# Antibody substitutions against a YdeI/OmpD-associated protein

The surface this antibody Fv covers is a patch of helices and a short loop, rich in charged side chains, on a YdeI/OmpD-associated family protein from Actinomycetes. All structures and outcomes here are computed, and none has been checked by experiment.

Target: MRGRHLLGLSNANRQAAGVAIGDEVEVEVELDTQPRVVVEPPDFARALDDDPVARAAYDGLAYSRKREHVRAIESAKSPDTRRRRIEKAIATLRD

Starting antibody: VH: QVQLVQSGAEVKKPGASVKVSCKASGYTFTDDIMHWVRQAPGQGLEWMGYILPDTGNTNYHQNFKDRVTMTRDTSISTAYMELSRLRSDDTAVYYCARSSLYYDEDERSPPWGQGTTVTVSS VL: DIVMSQSPSSLSASVGDRVTITCKSSQSIEDDYDGIQALAWYQQKPGKSPKLLIYWGSNRASGVPDRFSGSGSGTDFTLTISSLQPEDFATYYCQQSFDDMTFGQGTKLEIK

Co-folded model of the target and the binder:
């Protein structure tokens, strides 16, 4: 087992690993402690840091919600679209 | 109030280069993408490309990528567009502009520069 | 490039007429993130910079008279002037900003 992962995870259930005939056992418990961290794009991180209300709301999100925001921002086809998606994310987080 | 103020008109010969400046005020220059658009006499608007002022990264339309260079000086909030190997069909008004896609509660419309007329003639 | 096809290329109309200008994009310019249309309409008078009329497909820019309206989605967009005024003589452009920036060819509106 390499590395330790934690946080961001509130509902991620991990299946019990398959059972080997024979023994097997609590492997999933060890794997389930891996941290999950969503890497913030630098421009999104700056926008969050400039808005304390949005930053606090974002930091409180589940891992999957944070990942949805980052995926939307990173999938933008142009920098103008990317900038608008960041502004929309900030506005949504203030609600 | 947001303004984009461009350098004055230029008359050039074929084969020369021209460098147009666009000075921004009323907003944080490095926050927004700067676009360049030209318009030949009696013709439509033609996008040339953009620069990201915070990094200096550029993206040029295929029709210009061999001849255009976009730069900026963040210390004076100014973007530049240089077009080399000028031809008579480069005669146009050249504009700097911010994108209309940005939402700004205080801005009545996204600003365009006033335009810079470049005339290329022998 | 996303190609913007604008029609008609020119038209002539009288004060008080309803005028409709259309713009078609070669692919959808709807942002699936929140459903807005990356489409703007500009008015340009001779010797002036373009002036924004409509942004996000249907939002009227500040100071633009309410006789101007934008509609449409995806690939098909319309600018409507509900009651043409003498000051509306100009050239009108649509512009997408979803992937870089491209403009329609323009529509020259002449007032009879």
């Amino acid at each position: 087992m390499r590395g330790r992962h934690l946080l961001g995870l509130s509902n991620a259930n991990r299946q019990a690993a398959g059972v080997a005939i024979g023994d097997e056992v609590e492997v999933e418990v060890e794997l389930d402690t891996q941290p999950r961290v969503v890497v913030e794009p630098p421009d999104f991180a700056r926008a969050l840091d400039d808005d304390p209300v949005a930053r606090a709301a974002y930091d409180g999100l589940a891992y999957s919600r944070k990942r949805e925001h980052v995926r939307a921002i990173e999938s933008a086809k142009s920098p103008d679209t990317r900038r608008r998606r960041i502004e929309k994310a900030i506005a949504t987080l203030r609600d | 109030q947001v303004q984009l103020v461009q350098s004055g008109a230029e008359v050039k010969k074929p084969g020369a280069s021209v460098k147009v400046s666009c000075k921004a005020s009323g907003y944080t220059f490095t926050d927004d993408i700067m676009h360049w658009v030209r318009q030949a006499p009696g013709q439509g608007l033609e996008w040339m490309g953009y620069i990201l002022p915070d990094t200096g990264n550029t993206n040029y339309h295929q029709n210009f990528k061999d001849r255009v260079t976009m730069t900026r000086d963040t210390s004076i909030s100014t973007a530049y567009m240089e077009l080399s190997r000028l031809r008579s069909d480069d005669t146009a008004v050249y504009y700097c502009a911010r994108s209309s896609l940005y939402y700004d509660e205080d801005e009545r419309s996204p600003p365009w520069g006033q335009g810079t007329t470049v005339t290329v003639s022998s | 490039d996303i190609v913007m096809s604008q029609s008609p290329s020119s038209l002539s109309a009288s004060v008080g007429d309803r005028v409709t200008i259309t713009c078609k994009s070669s692919q959808s310019i709807e942002d699936d993130y929140d459903g807005i249309q990356a489409l703007a309409w500009y008015q340009q008078k001779p010797g002036k910079s373009p002036k924004l009329l409509i942004y996000w497909g249907s939002n009227r820019a500040s100071g633009v008279p309410d006789r101007f309206s934008g509609s449409g989605s995806g690939t098909d967009f319309t600018l409507t002037i509900s009651s043409l005024q003498p000051e509306d003589f100009a050239t009108y452009y649509c512009q997408q900003s979803f992937d870089d920036m491209t403009f329609g060819q323009g529509t020259k509106l002449e007032i009879k």

Antibody residues are marked HC (heavy chain) or LC (light chain) and numbered sequentially along each chain. Unmarked residues belong to the target. The starting antibody is the current lead until a mutant outscores it.

## HC Y50I, LC D31E and LC I36Y

HC Y50 rests on P79, LC D31 forms salt bridges with R84 and R85, and LC I36 lies against R84. What does replacing all three do?

Prediction: The mutant scores far below the current lead and is dropped. It has no reliable pose, so contacts cannot show which substitution is responsible.

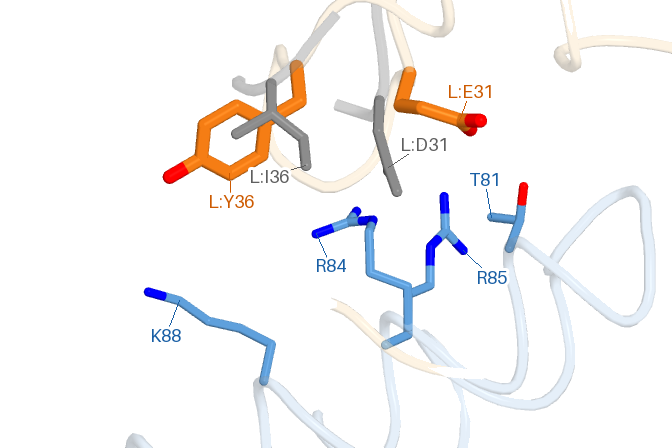
LC D31E and LC I36Y overlaid on the earlier pose near T81, R84, R85 and K88, with old side chains gray, new ones orange and target residues blue. The close-ups each come from a single predicted structure, whose polar contacts are dashed; the description keeps to bonds found in a majority of the models.

## LC D31E and LC F98Y

LC D31 pairs with R84 and R85, while LC F98 touches K77 and makes backbone hydrogen bonds with S78 and T81. How do two conservative substitutions fare?

Prediction: Modelled binding is much weaker, and the pose is again uncertain. LC D31E appears in both mutants so far, suggesting that the longer acid fits poorly, but it is never tested alone.

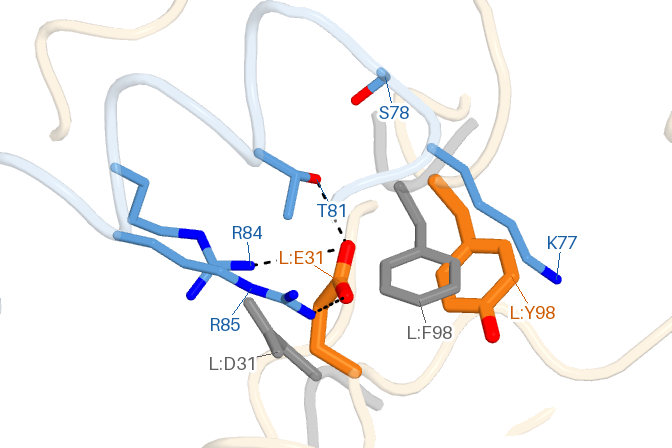
LC D31E and LC F98Y with K77, S78, T81, R84 and R85.

## HC Y102G, HC E107D and LC S97N

HC Y102 hydrogen-bonds to D80 and leans on R83, HC E107 has no steady contact, and LC S97 grazes S78, D80 and T81. What happens when they change together?

Prediction: This mutant scores above the current lead and replaces it. LC N97 hydrogen-bonds to D80 and gains backbone bonds with S78 and T81. HC G102 only brushes E87, but neighbouring HC Y103 settles against E87 and K88. Asparagine's amide may anchor one loop while glycine lets the other rearrange, though their contributions are not separated.

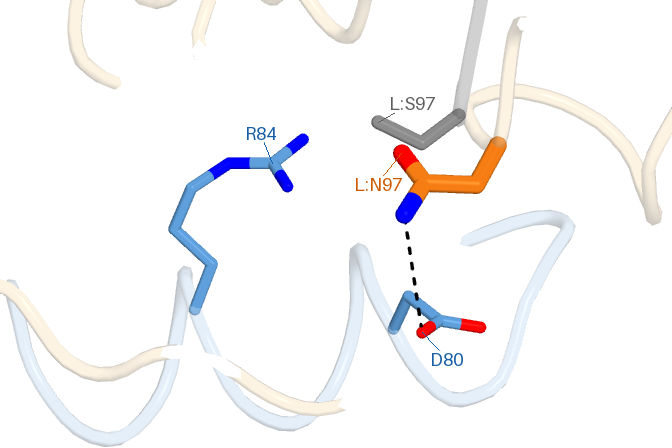
LC S97N with D80 and R84.

## HC D32Y, HC Y103F and LC N97H

HC D32 forms a salt bridge with R83, HC Y103 lies against R84, E87 and K88, and LC N97 bonds with S78, D80 and T81. What do new aromatic side chains bring?

Prediction: Computed affinity decreases sharply, and no dependable pose emerges. Losing the charge opposite R83 or crowding D80 could be responsible, as could removing the tyrosine hydroxyl.

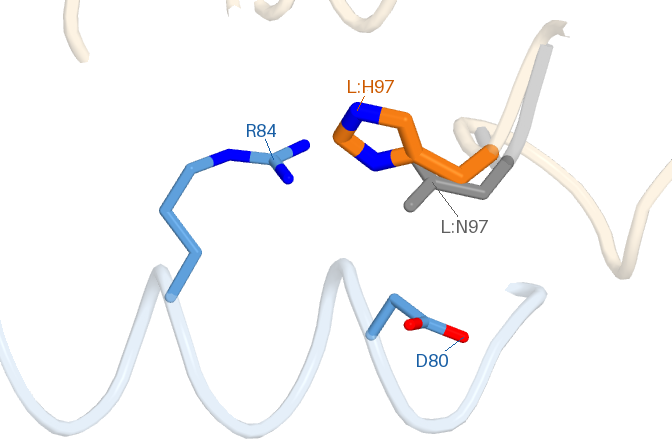
LC N97H overlaid on the earlier pose, with D80 and R84.

## HC S100G, HC Y103N and LC N97T

HC S100 skims D80 and R83, HC Y103 covers R84, E87 and K88, and LC N97 hydrogen-bonds to D80. What is the effect of smaller side chains?

Prediction: The result scores far below the current lead. HC G100 and HC N103 scarcely reach the target, and LC T97 keeps the backbone bonds but not the hydrogen bond to D80. Losing both that bond and the aromatic packing probably explains the drop.

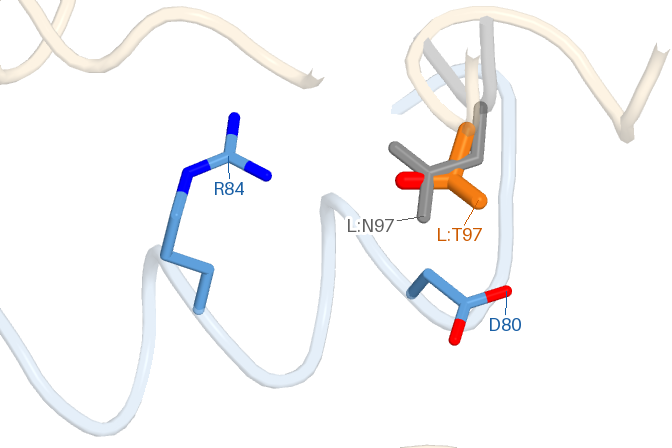
LC N97T with D80 and R84.

## HC S100E and LC N97L

HC S100 lightly touches D80 and R83, while LC N97 bonds with S78, D80 and T81. How do glutamate and leucine compare?

Prediction: Expected binding is weaker. HC E100 merely grazes R83. LC L97 still rests on D80, but the position's hydrogen bonds vanish, as does one between LC D100 and K77. A nonpolar side chain seems ill suited to this polar spot.

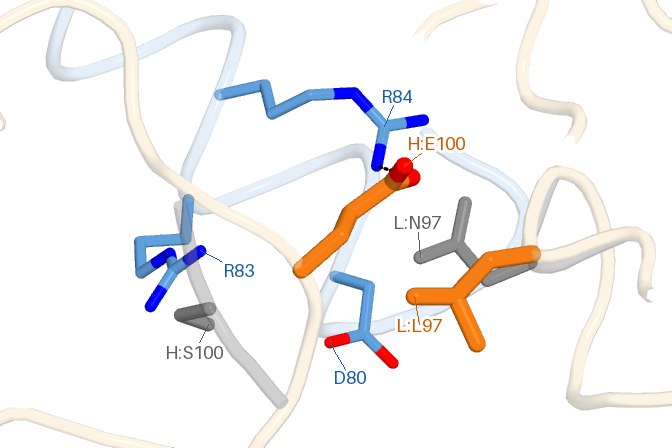
LC N97L and HC S100E with D80, R83 and R84.

## LC M101I

LC M101, in the third light-chain binding loop, makes no steady target contact. Does isoleucine make a difference?

Prediction: The substitution is predicted to boost binding and joins the current lead. LC I101 also stays off the target. Elsewhere, HC L52 regains P79 and LC F98 its backbone bond with S78, while HC Y103 loses K88 and LC D100 its bond with K77. The branched side chain may act indirectly by shaping the loop.

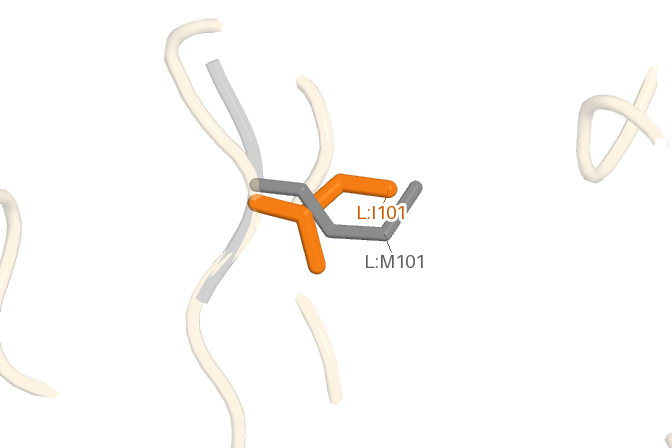
LC M101I, with no target residue close enough to draw.

## LC Q37N and LC F98L

LC Q37 has no lasting target contact, and LC F98 makes backbone bonds with S78 and T81. What follows from trimming both?

Prediction: The mutant scores about level with the current lead and is not adopted. LC N37 remains out of contact, and LC L98 preserves both bonds, which apparently need no aromatic ring.

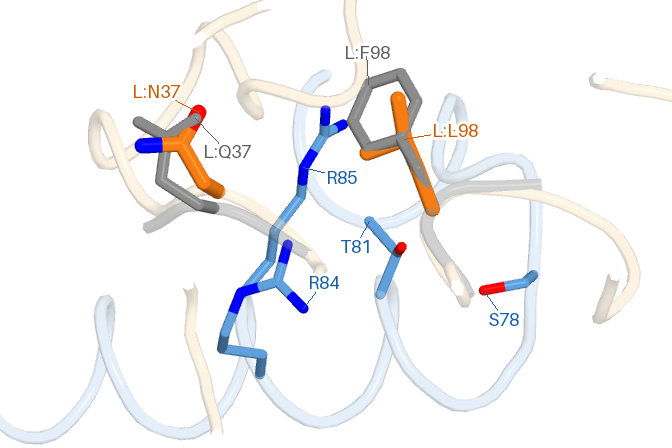
LC F98L and LC Q37N with S78, T81, R84 and R85.

## LC I36V and LC D100A

LC I36 sits against R84, and LC D100 just reaches K77. How do valine and alanine perform?

Prediction: Modelled affinity decreases. LC V36 still meets R84, and LC A100 brushes K77 and S78, so the contacts explain little. Removing an acid near K77 may cost some electrostatic attraction.

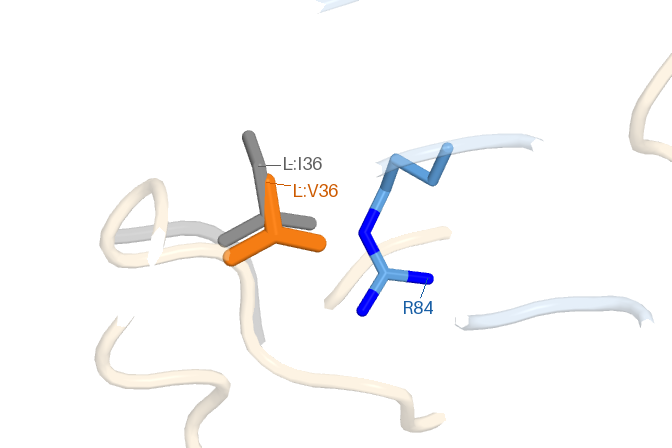
LC I36V with R84.

## HC H35K and LC N97Q

HC H35 hydrogen-bonds to D80, which LC N97 also touches while bonding with S78 and T81. What happens with longer polar side chains?

Prediction: Predicted binding is far weaker, with no trustworthy pose. Although lysine could in principle pair with D80, the space around this aspartate may be too tight for one or both replacements.

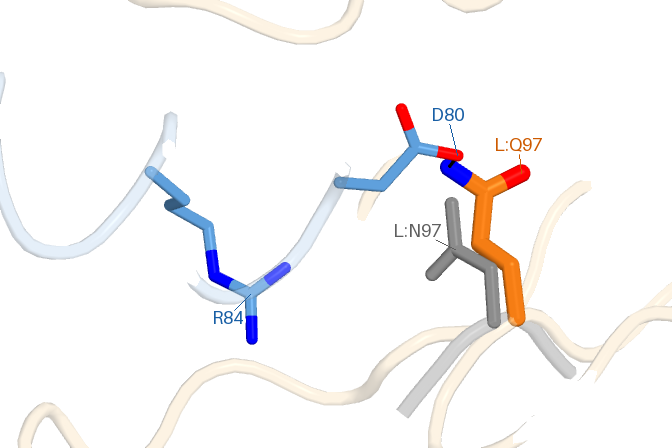
LC N97Q with D80 and R84.

## LC Y33Q and LC N97S

LC Y33 hydrogen-bonds to H69 and nestles against A72, R85 and K88. LC N97 contacts S78, D80 and T81. Where do glutamine and serine leave the design?

Prediction: It scores far below the current lead, and its placement is unresolved. Since the starting antibody forms an interface with LC S97, losing the tyrosine's broad packing is a plausible cause, though both substitutions may contribute.

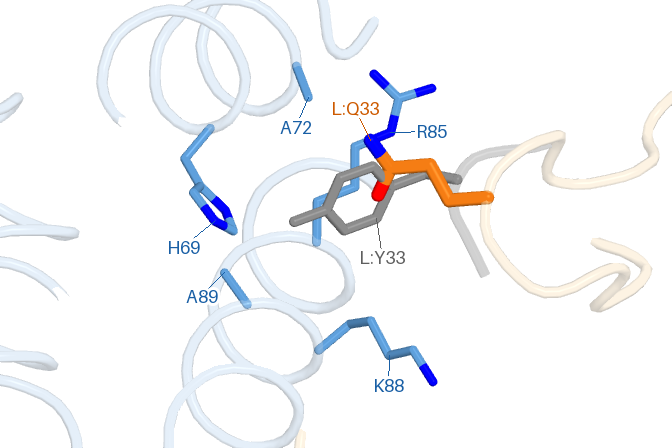
LC Y33Q overlaid on the earlier pose, with H69, A72, R85, K88 and A89.

## LC E30T

LC E30, in the first light-chain binding loop, has no steady target partner. Does its charge matter?

Prediction: Computed affinity is essentially unchanged, and the current lead stays. Threonine makes no steady contact either, suggesting that this charge contributes little.

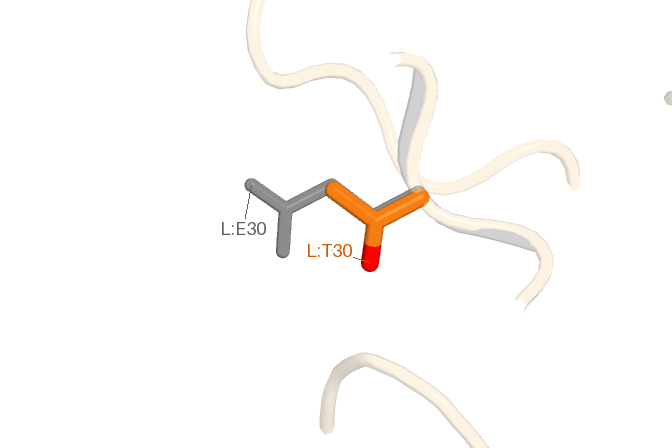
LC E30T, with no target residue close enough to draw.

## LC F98L

LC F98 makes backbone bonds with S78 and T81. What does leucine do on its own?

Prediction: Alone, it is predicted to diminish binding. Both bonds persist and HC Y103 regains K88, so the contacts do not explain the decline. LC Q37N may have offset this cost earlier.

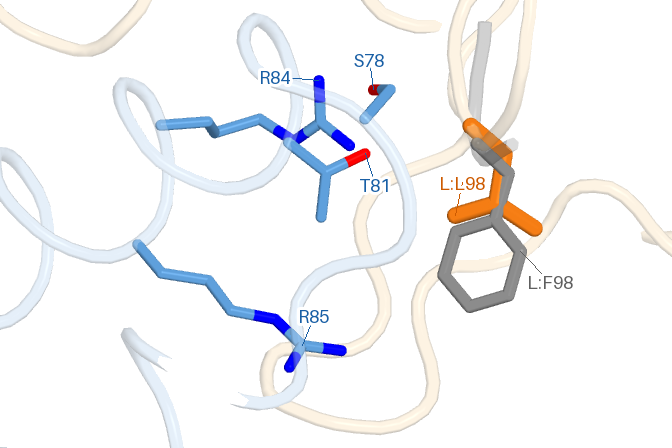
LC F98L with S78, T81, R84 and R85.

## HC E105R and LC D34L

HC E105 forms a salt bridge with R83, while LC D34 forms one with R84 and touches K88. What comes of replacing both acids?

Prediction: The pair scores below the current lead. HC R105 pairs with E87, and LC L34 lies against R84, R85 and K88. However, R84 loses its salt bridges to LC D31 and LC D34 and its contact with LC I36, which may outweigh the gains.

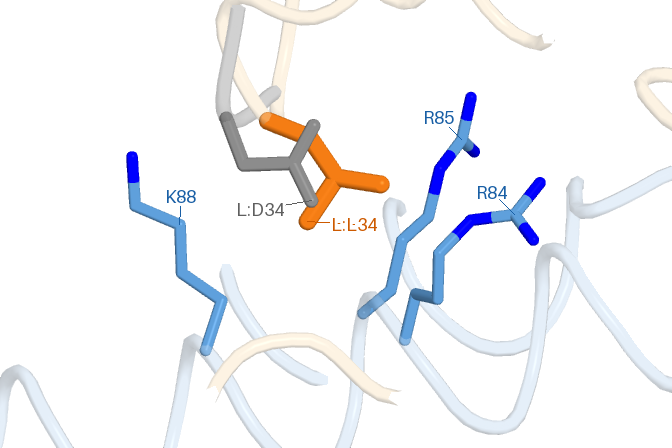
LC D34L with R84, R85 and K88.

## HC D104R and LC F98H

HC D104 sits near E87, another acid, and LC F98 makes backbone bonds with S78 and T81. How do arginine and histidine fare?

Prediction: Predicted affinity increases, making this mutant the current lead. HC R104 forms a salt bridge with E87, LC H98 keeps the backbone bonds, and HC S100 gains a hydrogen bond to R83. Turning repulsion into attraction plausibly helps, even though HC R104 approaches the positive R83 and R84 loses its light-chain salt bridges. Neither substitution is tested alone.

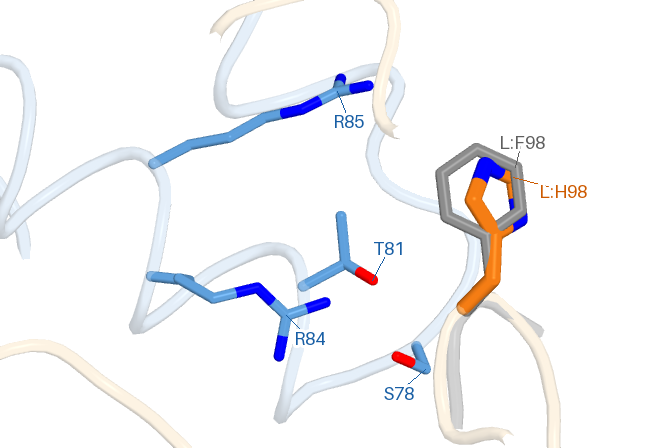
LC F98H with S78, T81, R84 and R85.

## What the target wants from a binder

The best design scores far above the start and carries HC Y102G, HC D104R, HC E107D, LC S97N, LC F98H and LC M101I.

Final antibody: VH: QVQLVQSGAEVKKPGASVKVSCKASGYTFTDDIMHWVRQAPGQGLEWMGYILPDTGNTNYHQNFKDRVTMTRDTSISTAYMELSRLRSDDTAVYYCARSSLGYREDDRSPPWGQGTTVTVSS VL: DIVMSQSPSSLSASVGDRVTITCKSSQSIEDDYDGIQALAWYQQKPGKSPKLLIYWGSNRASGVPDRFSGSGSGTDFTLTISSLQPEDFATYYCQQNHDDITFGQGTKLEIK

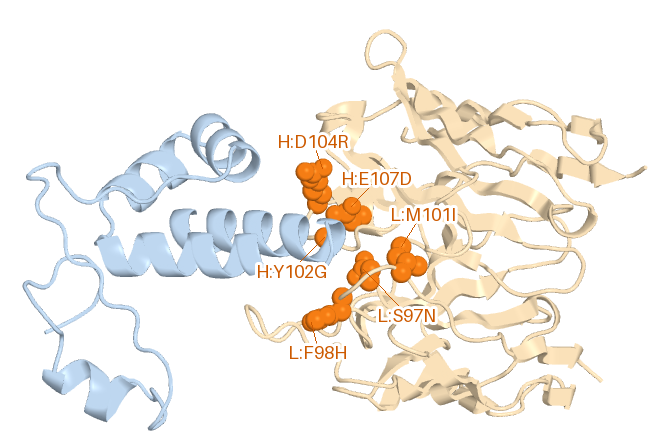
The final complex, with the target pale blue, the binder pale orange and side chains that differ from the start as orange spheres.

The predictions favor compact hydrogen-bonding partners around D80, namely HC H35 and LC N97, with backbone bonds holding S78 and T81. They favor tyrosines at LC Y33 and HC Y103 against the long side chains of R84, R85, E87 and K88, while HC I33, HC Y50 and HC L52 give P79 a hydrophobic cover. Charge is best matched locally: HC D32 and HC D107 face R83, HC D54 faces R46, LC D31 faces R85, and HC R104 faces E87.

The predictions disfavor replacing LC N97, removing the rings of LC Y33 or HC Y103, and lengthening LC D31 or HC H35, although this evidence comes from combined substitutions. Single substitutions argue against LC F98L and for LC M101I, whose modelled benefit needs no steady contact with the target.